Shaping a nanobody against a DUF2093 protein

The target is a small DUF2093 domain-containing protein from Pelagibacterium, and the sequence used may cover just one domain. Its binding site combines strands, neighbouring loops and part of a helix, offering aromatic side chains, aspartates and exposed backbone.

Target sequence: MNILESGFSPSEAQVKYLDADYVVVKPGTFVRCAITGTPIPIEELTYWSVDRQEPYANAEAAFTAYLRDRKG

Starting nanobody, numbered sequentially rather than by an antibody scheme: QVQLVESGGGLVQAGGSLRLSCAASRRLDDQYAMAWFRQAPGKEREFVAKIRLDDGRTTYGDSVKGRFTISRDNAEYLVYLQMDSLKPEDTAVYYCAAGMSNFGSRNGAFYPYWGQGTQVTVSS

Nothing here is measured in a lab: the structures and outcomes all come from computation.

At the start, the binder's CDR3 loop runs along target residues Thr46 to Val50 and reaches Tyr22 and Tyr66. From CDR2, binder Lys50 and Arg52 form salt bridges with target Asp19 and Asp51. Each variant is compared with the baseline, the best design up to that point.

1. What does A109E do at the edge of the interface? Binder Ala109, in CDR3, only grazes target Thr46 and Tyr47. The edit is predicted to destabilize the complex severely and is dropped. No reliable binding arrangement emerges, so the reason is an inference: glutamate may be too long for this spot, or its charge may be poorly hydrated there.

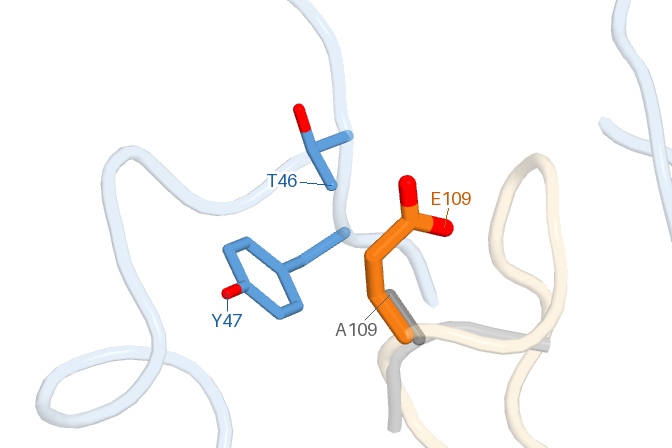
A109E beside target Thr46 and Tyr47, with the old side chain gray, the new one orange and target residues blue. The close-ups each come from a single predicted structure, whose polar contacts are dashed; the text goes by what most predictions agree on, which may be fewer bonds.

2. How does R106G change the CDR3 contact? Binder Arg106 hydrogen-bonds to target Tyr22 and the Leu45 backbone, lies against Thr46 and Trp48, and pairs its own backbone with that of Thr46. By the model, this variant is far less likely to bind, and it cannot be placed with confidence. Glycine probably leaves this patch of the target uncovered while loosening the loop. Arg106 stays.

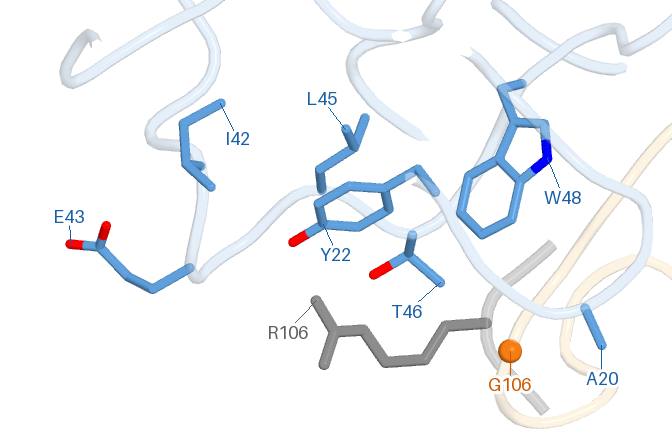
R106G among target Tyr22, Leu45, Thr46 and Trp48.

3. What happens with Q31D + R106I + F110G? In CDR1, binder Gln31 rests on target Lys71 and hydrogen-bonds to its backbone. Arg106 holds the patch around target Tyr22 and Trp48, while binder Phe110 sits against target Tyr47, Ala62 and Tyr66. The combination is predicted to stabilize the complex and becomes the baseline. Ile106 covers target Tyr22, Thr46 and Trp48 and keeps the backbone bond to Thr46. Asp31 and Gly110 make only glancing contact, and binder Phe103 leaves target Tyr56, Ala65 and Tyr66 for Tyr47. Nonpolar packing may be enough at 106, and removing Phe110 may make room for Phe103, but no single edit can be credited.

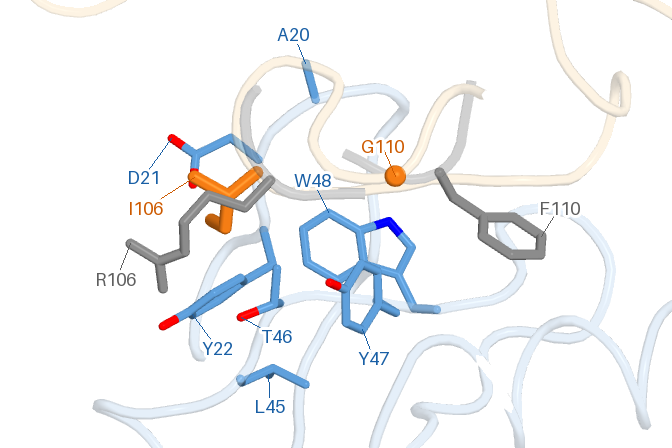
R106I + F110G near target Tyr22, Thr46, Tyr47 and Trp48.

4. How does the larger ring of F103W fare? Binder Phe103 now leans on target Tyr47. The variant is less likely to bind, by the model, so phenylalanine is kept. Trp103 retains Tyr47 and also reaches target Ala62 and Tyr66, while binder Thr59 loses its packing against target Asp19. The bigger ring may nudge the binder away from Asp19, although the contacts do not fully explain the result. Touching more of the target is not necessarily a gain.

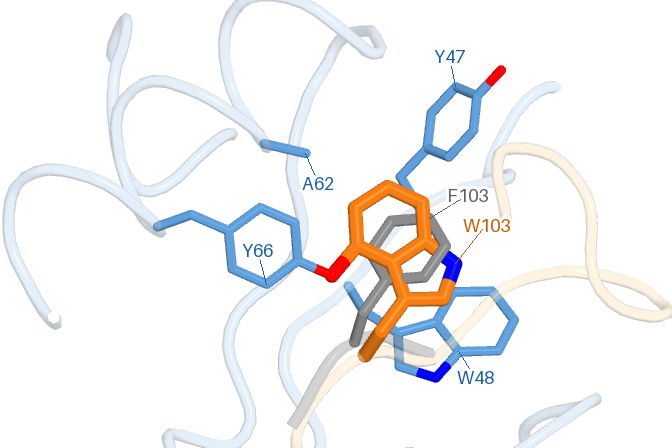
F103W with target Tyr47, Ala62 and Tyr66.

5. What follows from S105L + I106W + N107Y? These consecutive binder residues make backbone hydrogen bonds to target Asp19, Thr46 and Ala20, respectively. Ser105 also touches target Tyr47, and Ile106 covers Tyr22, Thr46 and Trp48. A large destabilization is predicted, with no dependable model of the complex, and the baseline stands. The added bulk may hold the loop too far out for backbone pairing, though the edits cannot be judged separately.

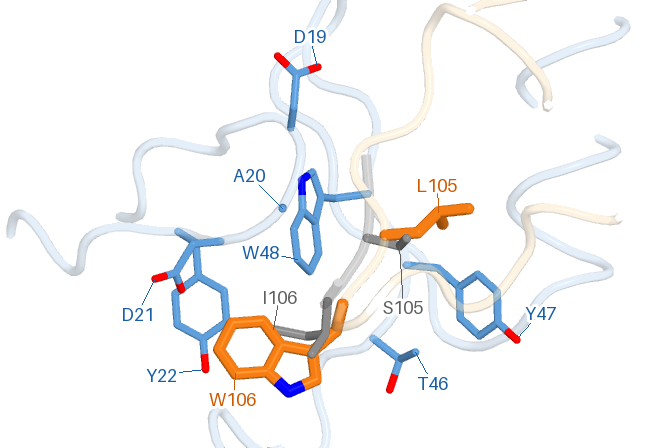
I106W + S105L near target Asp19, Tyr22, Tyr47 and Trp48.

6. What difference does the methyl group of G104A make? Binder Gly104 forms a backbone hydrogen bond with the backbone of target Trp48. The model rates the variant much less likely to bind and finds no convincing placement, so glycine remains. Such a large effect from so small an edit suggests that there is no room for a side chain, or that the loop needs backbone angles that glycine adopts most easily.

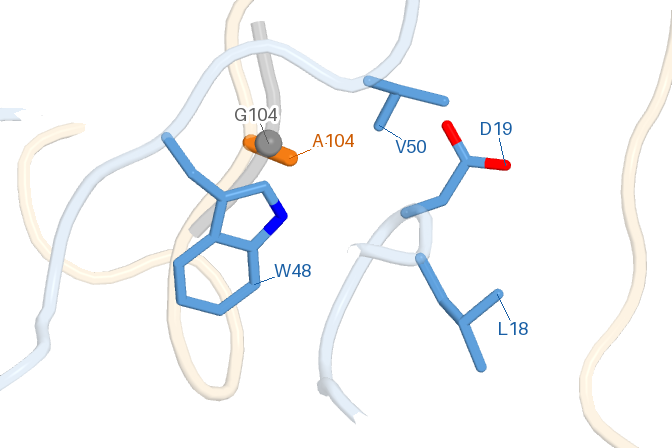
G104A amid target Leu18, Asp19, Trp48 and Val50.

7. How does a positive charge behave in G104K? Binder Gly104 pairs with the target's Trp48 backbone, and the acidic target Asp19 lies nearby. Lysine is predicted to destabilize the complex greatly and is not kept. The binder has no well-defined position, and any attraction to Asp19 presumably fails to repay the cost of fitting a side chain here.

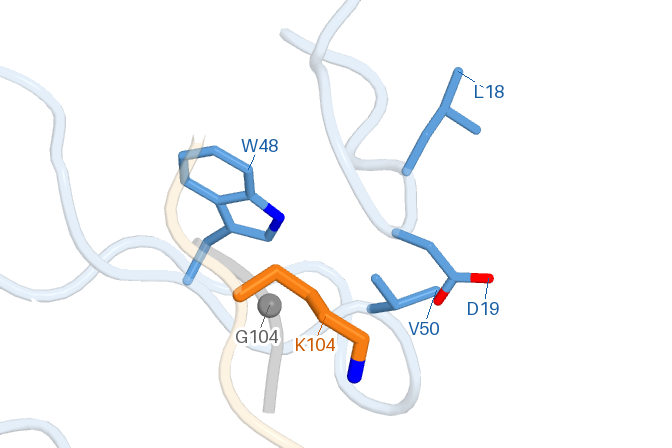
G104K with target Asp19 and Trp48, plus nearby Leu18 and Val50.

8. And what of G104R? Arginine offers a flat, charged group that can stack on aromatic rings, in place of the binder glycine bonded to target Trp48. Binding again becomes far less likely, by the model, and the baseline is unchanged. With no trustworthy structure to inspect, the simplest reading is that crowding or backbone shape matters more here than side-chain chemistry.

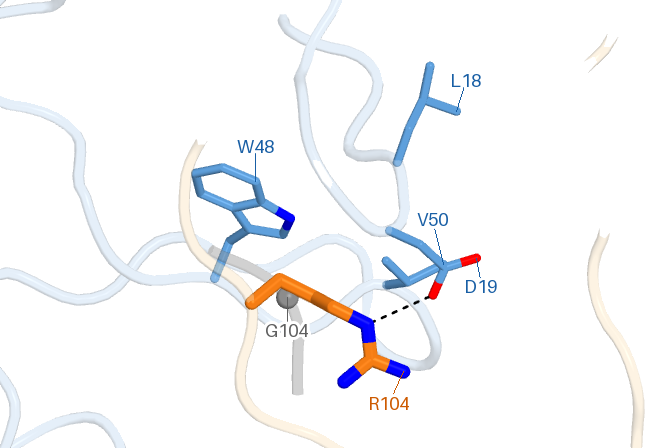
G104R in the neighbourhood of target Leu18, Asp19, Trp48 and Val50.

9. Where does K50L + G104Y + I106Y lead? Binder Lys50 lies against target Asp19 and forms a salt bridge with it. Gly104 bonds to the target's Trp48 backbone, and Ile106 contacts Tyr22, Thr46 and Trp48. The set is predicted to destabilize the complex sharply, leaves its geometry unresolved and is discarded. Leucine cannot make the salt bridge, but replacing Gly104 could explain the result alone, so little is learned about positions 50 and 106.

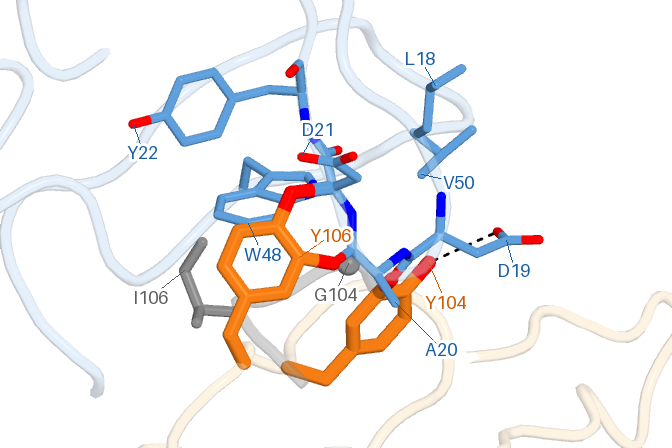
I106Y + G104Y near target Asp19, Tyr22 and Trp48.

10. What is the effect of N102W? Binder Asn102, in CDR3, touches target Asp51 and pairs with the Val50 backbone. This variant is more likely to bind, by the model, and becomes the baseline. Trp102 keeps both contacts and adds packing against target Ser49 and Tyr66. Its broad ring probably covers surface that asparagine leaves open, without disturbing the backbone bond. As the only edit, it can take the credit.

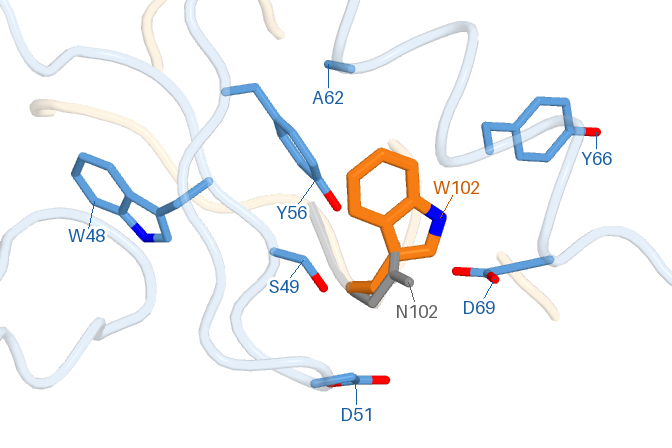
N102W among target Ser49, Asp51 and Tyr66.

11. How does the loop respond to W102Y + G104M + S105F? Binder Trp102 spans target Ser49, Asp51 and Tyr66 and bonds to the Val50 backbone, while Gly104 and Ser105 pair with the backbones of target Trp48 and Asp19. The predicted result is a much less stable complex with no clear binding mode, so none of the edits carries forward. The loss of Gly104 is a likely cause, which leaves tyrosine at 102 and phenylalanine at 105 unjudged.

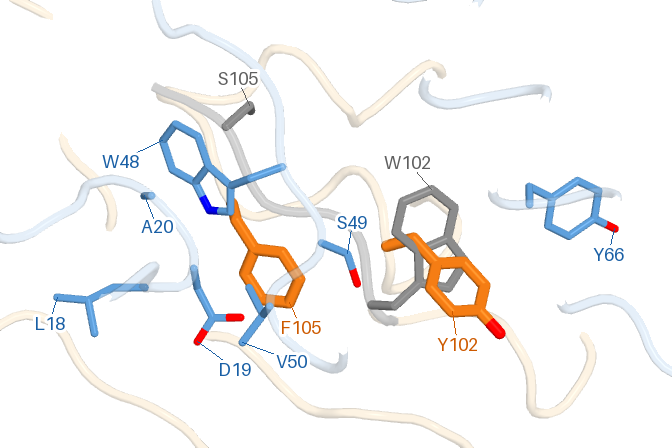
W102Y + S105F near target Asp19, Ser49 and Tyr66, with the variant laid onto the earlier design's pose.

12. What does G104K do now that the binder carries Trp102? Gly104 still makes its backbone bond to target Trp48. The edit is once more predicted to destabilize the complex heavily and is set aside. The model cannot settle on a placement, suggesting that extra packing at 102 does not relax the constraint at 104.

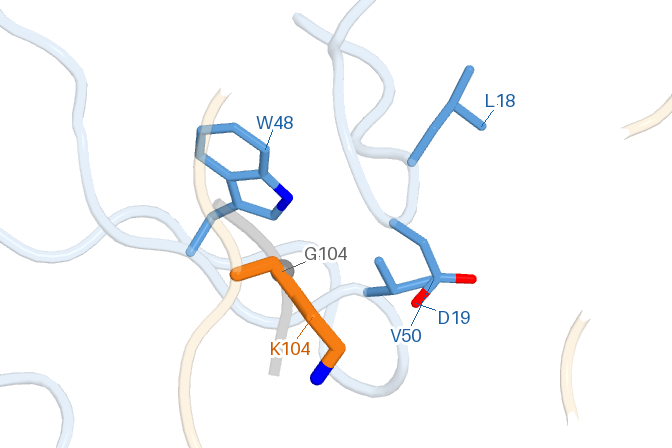
G104K shown with target Leu18, Asp19, Trp48 and Val50.

13. How do the polar groups of F103Y + I106E + N107Q fit? Binder Phe103 rests on target Tyr47, and Ile106 on Tyr22 and Trp48. The backbones of Ile106 and Asn107 bond to target Thr46 and Ala20. By the model, binding is far less likely and the arrangement is uncertain, so the baseline holds. Glutamate may be poorly suited to an aromatic patch close to target Asp21, but either of the other edits could contribute.

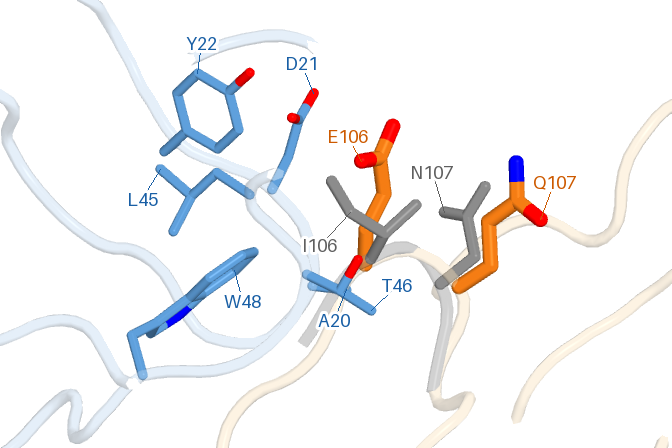
I106E + N107Q near target Ala20, Asp21, Tyr22 and Trp48, with the variant laid onto the earlier design's pose.

14. What comes of trading a branched side chain for a straight one in I106M? Binder Ile106 sits on target Tyr22 and Trp48 and bonds to the Thr46 backbone. Predicted stability is essentially unchanged, and isoleucine stays. Met106 preserves those contacts and also packs against Thr46. The patch seems to want a reasonable amount of nonpolar cover rather than one exact shape.

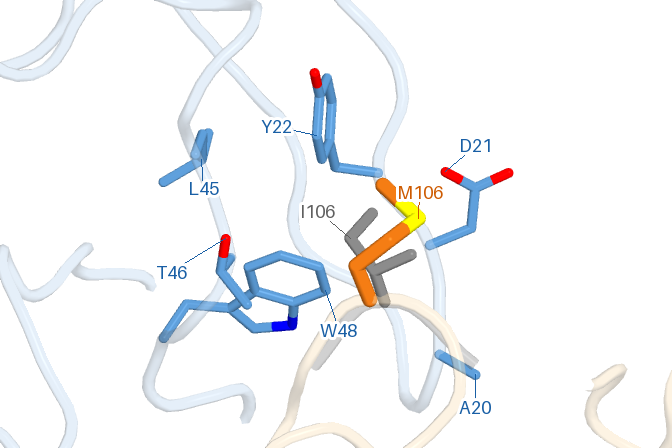
I106M against target Tyr22, Thr46 and Trp48.

15. What does M100N + S101H + G104S bring? Binder Met100 lies against target Tyr66, Ser101 has no consistent partner, and Gly104 pairs with the target's Trp48 backbone. The model makes this variant much less likely to bind and gives no reliable structure, so it is dropped. Asparagine may cover Tyr66 less well than methionine, but even the small serine at 104 could be responsible, as the alanine result suggests.

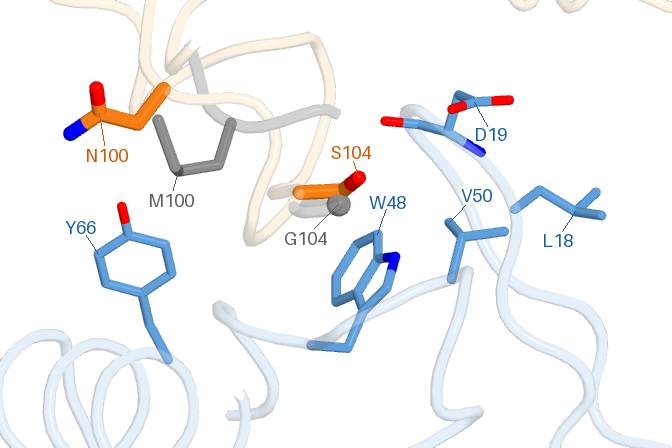
G104S + M100N with target Asp19, Trp48 and Tyr66.

16. How does T59V + F103A + G104R play out? In CDR2, binder Thr59 touches and hydrogen-bonds to target Asp19. Phe103 contacts target Tyr47, and Gly104 bonds to the Trp48 backbone. The edits are predicted to destabilize the complex greatly and are not kept. Here the binder shifts position. Val59 still touches Asp19 but has no hydrogen bond, and Ala103 stays on Tyr47. Arg104 forms a salt bridge with target Asp21, packs against Thr46 and Trp48, and takes Thr46 as its backbone partner. Binder Arg57 gains a salt bridge to target Asp51, and binder Asp31 reaches target Tyr66. However, binder Lys50 trades its Asp19 salt bridge for a hydrogen bond to that residue's backbone, Met100 leaves target Tyr66, and Trp102 leaves target Ser49. Arginine apparently fits only once the loop slips along the target, and the new contacts do not seem to repay the losses.

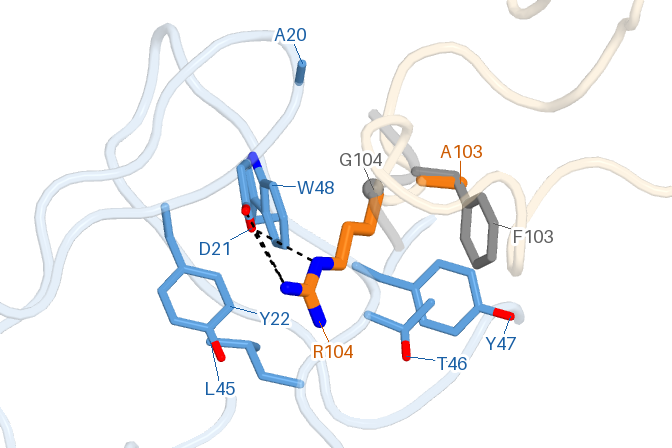
G104R + F103A near target Asp21, Thr46, Tyr47 and Trp48, with the old binder laid onto the new pose.

17. How does F103P affect the loop? Binder Phe103 sets its ring against target Tyr47, between two residues that make backbone bonds to the target. The variant is far less likely to bind, by the model, with no credible placement, and Phe103 remains. Proline removes the aromatic ring and restricts the backbone, which may pull its neighbours out of line.

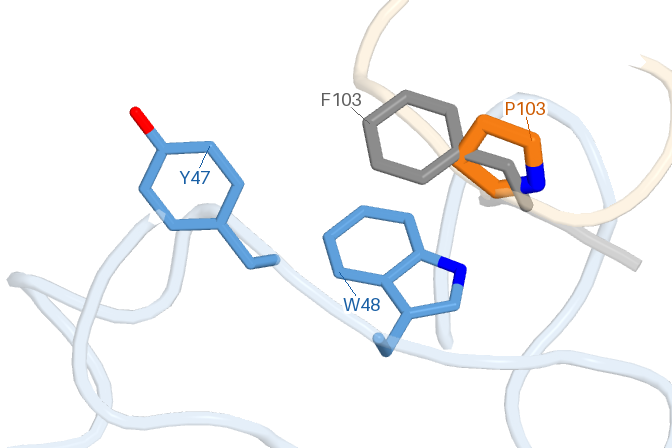
F103P beside target Tyr47 and Trp48.

18. What results from T59G + S105D + N107Y? Binder Thr59 touches and hydrogen-bonds to target Asp19, while Ser105 and Asn107 pair with the backbones of target Asp19 and Ala20. A steep drop in stability is predicted, the binder's position is unresolved, and the baseline is retained. Glycine removes a hydrogen-bonding partner for Asp19, and the new aspartate may repel it. Tyr107 also appears in unfavorable variant 5, but is never tested alone.

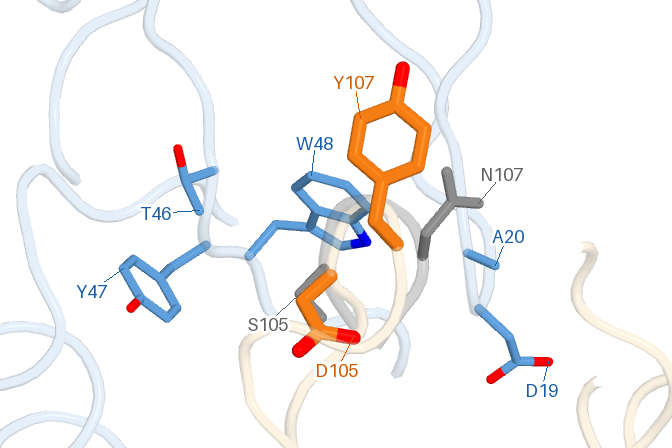
S105D + N107Y near target Asp19, Ala20 and Tyr47.

The best design overall is variant 10, which carries Q31D + N102W + R106I + F110G. By the model it is far more likely to bind than the starting nanobody, although confidence in its interface is only moderate.

Final sequence: QVQLVESGGGLVQAGGSLRLSCAASRRLDDDYAMAWFRQAPGKEREFVAKIRLDDGRTTYGDSVKGRFTISRDNAEYLVYLQMDSLKPEDTAVYYCAAGMSWFGSINGAGYPYWGQGTQVTVSS

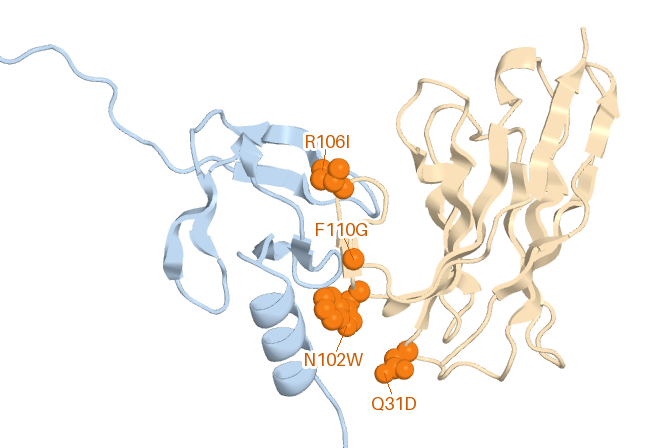
The whole final complex, with the target pale blue, the binder pale orange and the side chains that differ from the start as orange spheres.

The predictions favor a CDR3 that lies close enough to pair backbone with backbone: binder positions 102, 104, 105, 106 and 107 meet target Val50, Trp48, Asp19, Thr46 and Ala20, respectively. Glycine at 104 is the clearest requirement, since every variant that replaces it fares far worse. Around it, the target favors tryptophan at 102 over Ser49, Asp51 and Tyr66, phenylalanine at 103 against Tyr47, and a medium-sized nonpolar residue such as isoleucine or methionine at 106 over Tyr22 and Trp48.

The best design also keeps binder Met100 on target Tyr66, binder Lys50, Thr59 and framework Phe47 around target Asp19, and binder Arg52 paired with target Asp51, though none of these is tested alone. The predictions argue against any side chain at 104, proline or tryptophan at 103, glycine at 106 and glutamate at 109. With less certainty, because the evidence comes from combined edits, they also discourage bulky or acidic residues across binder positions 105 to 107.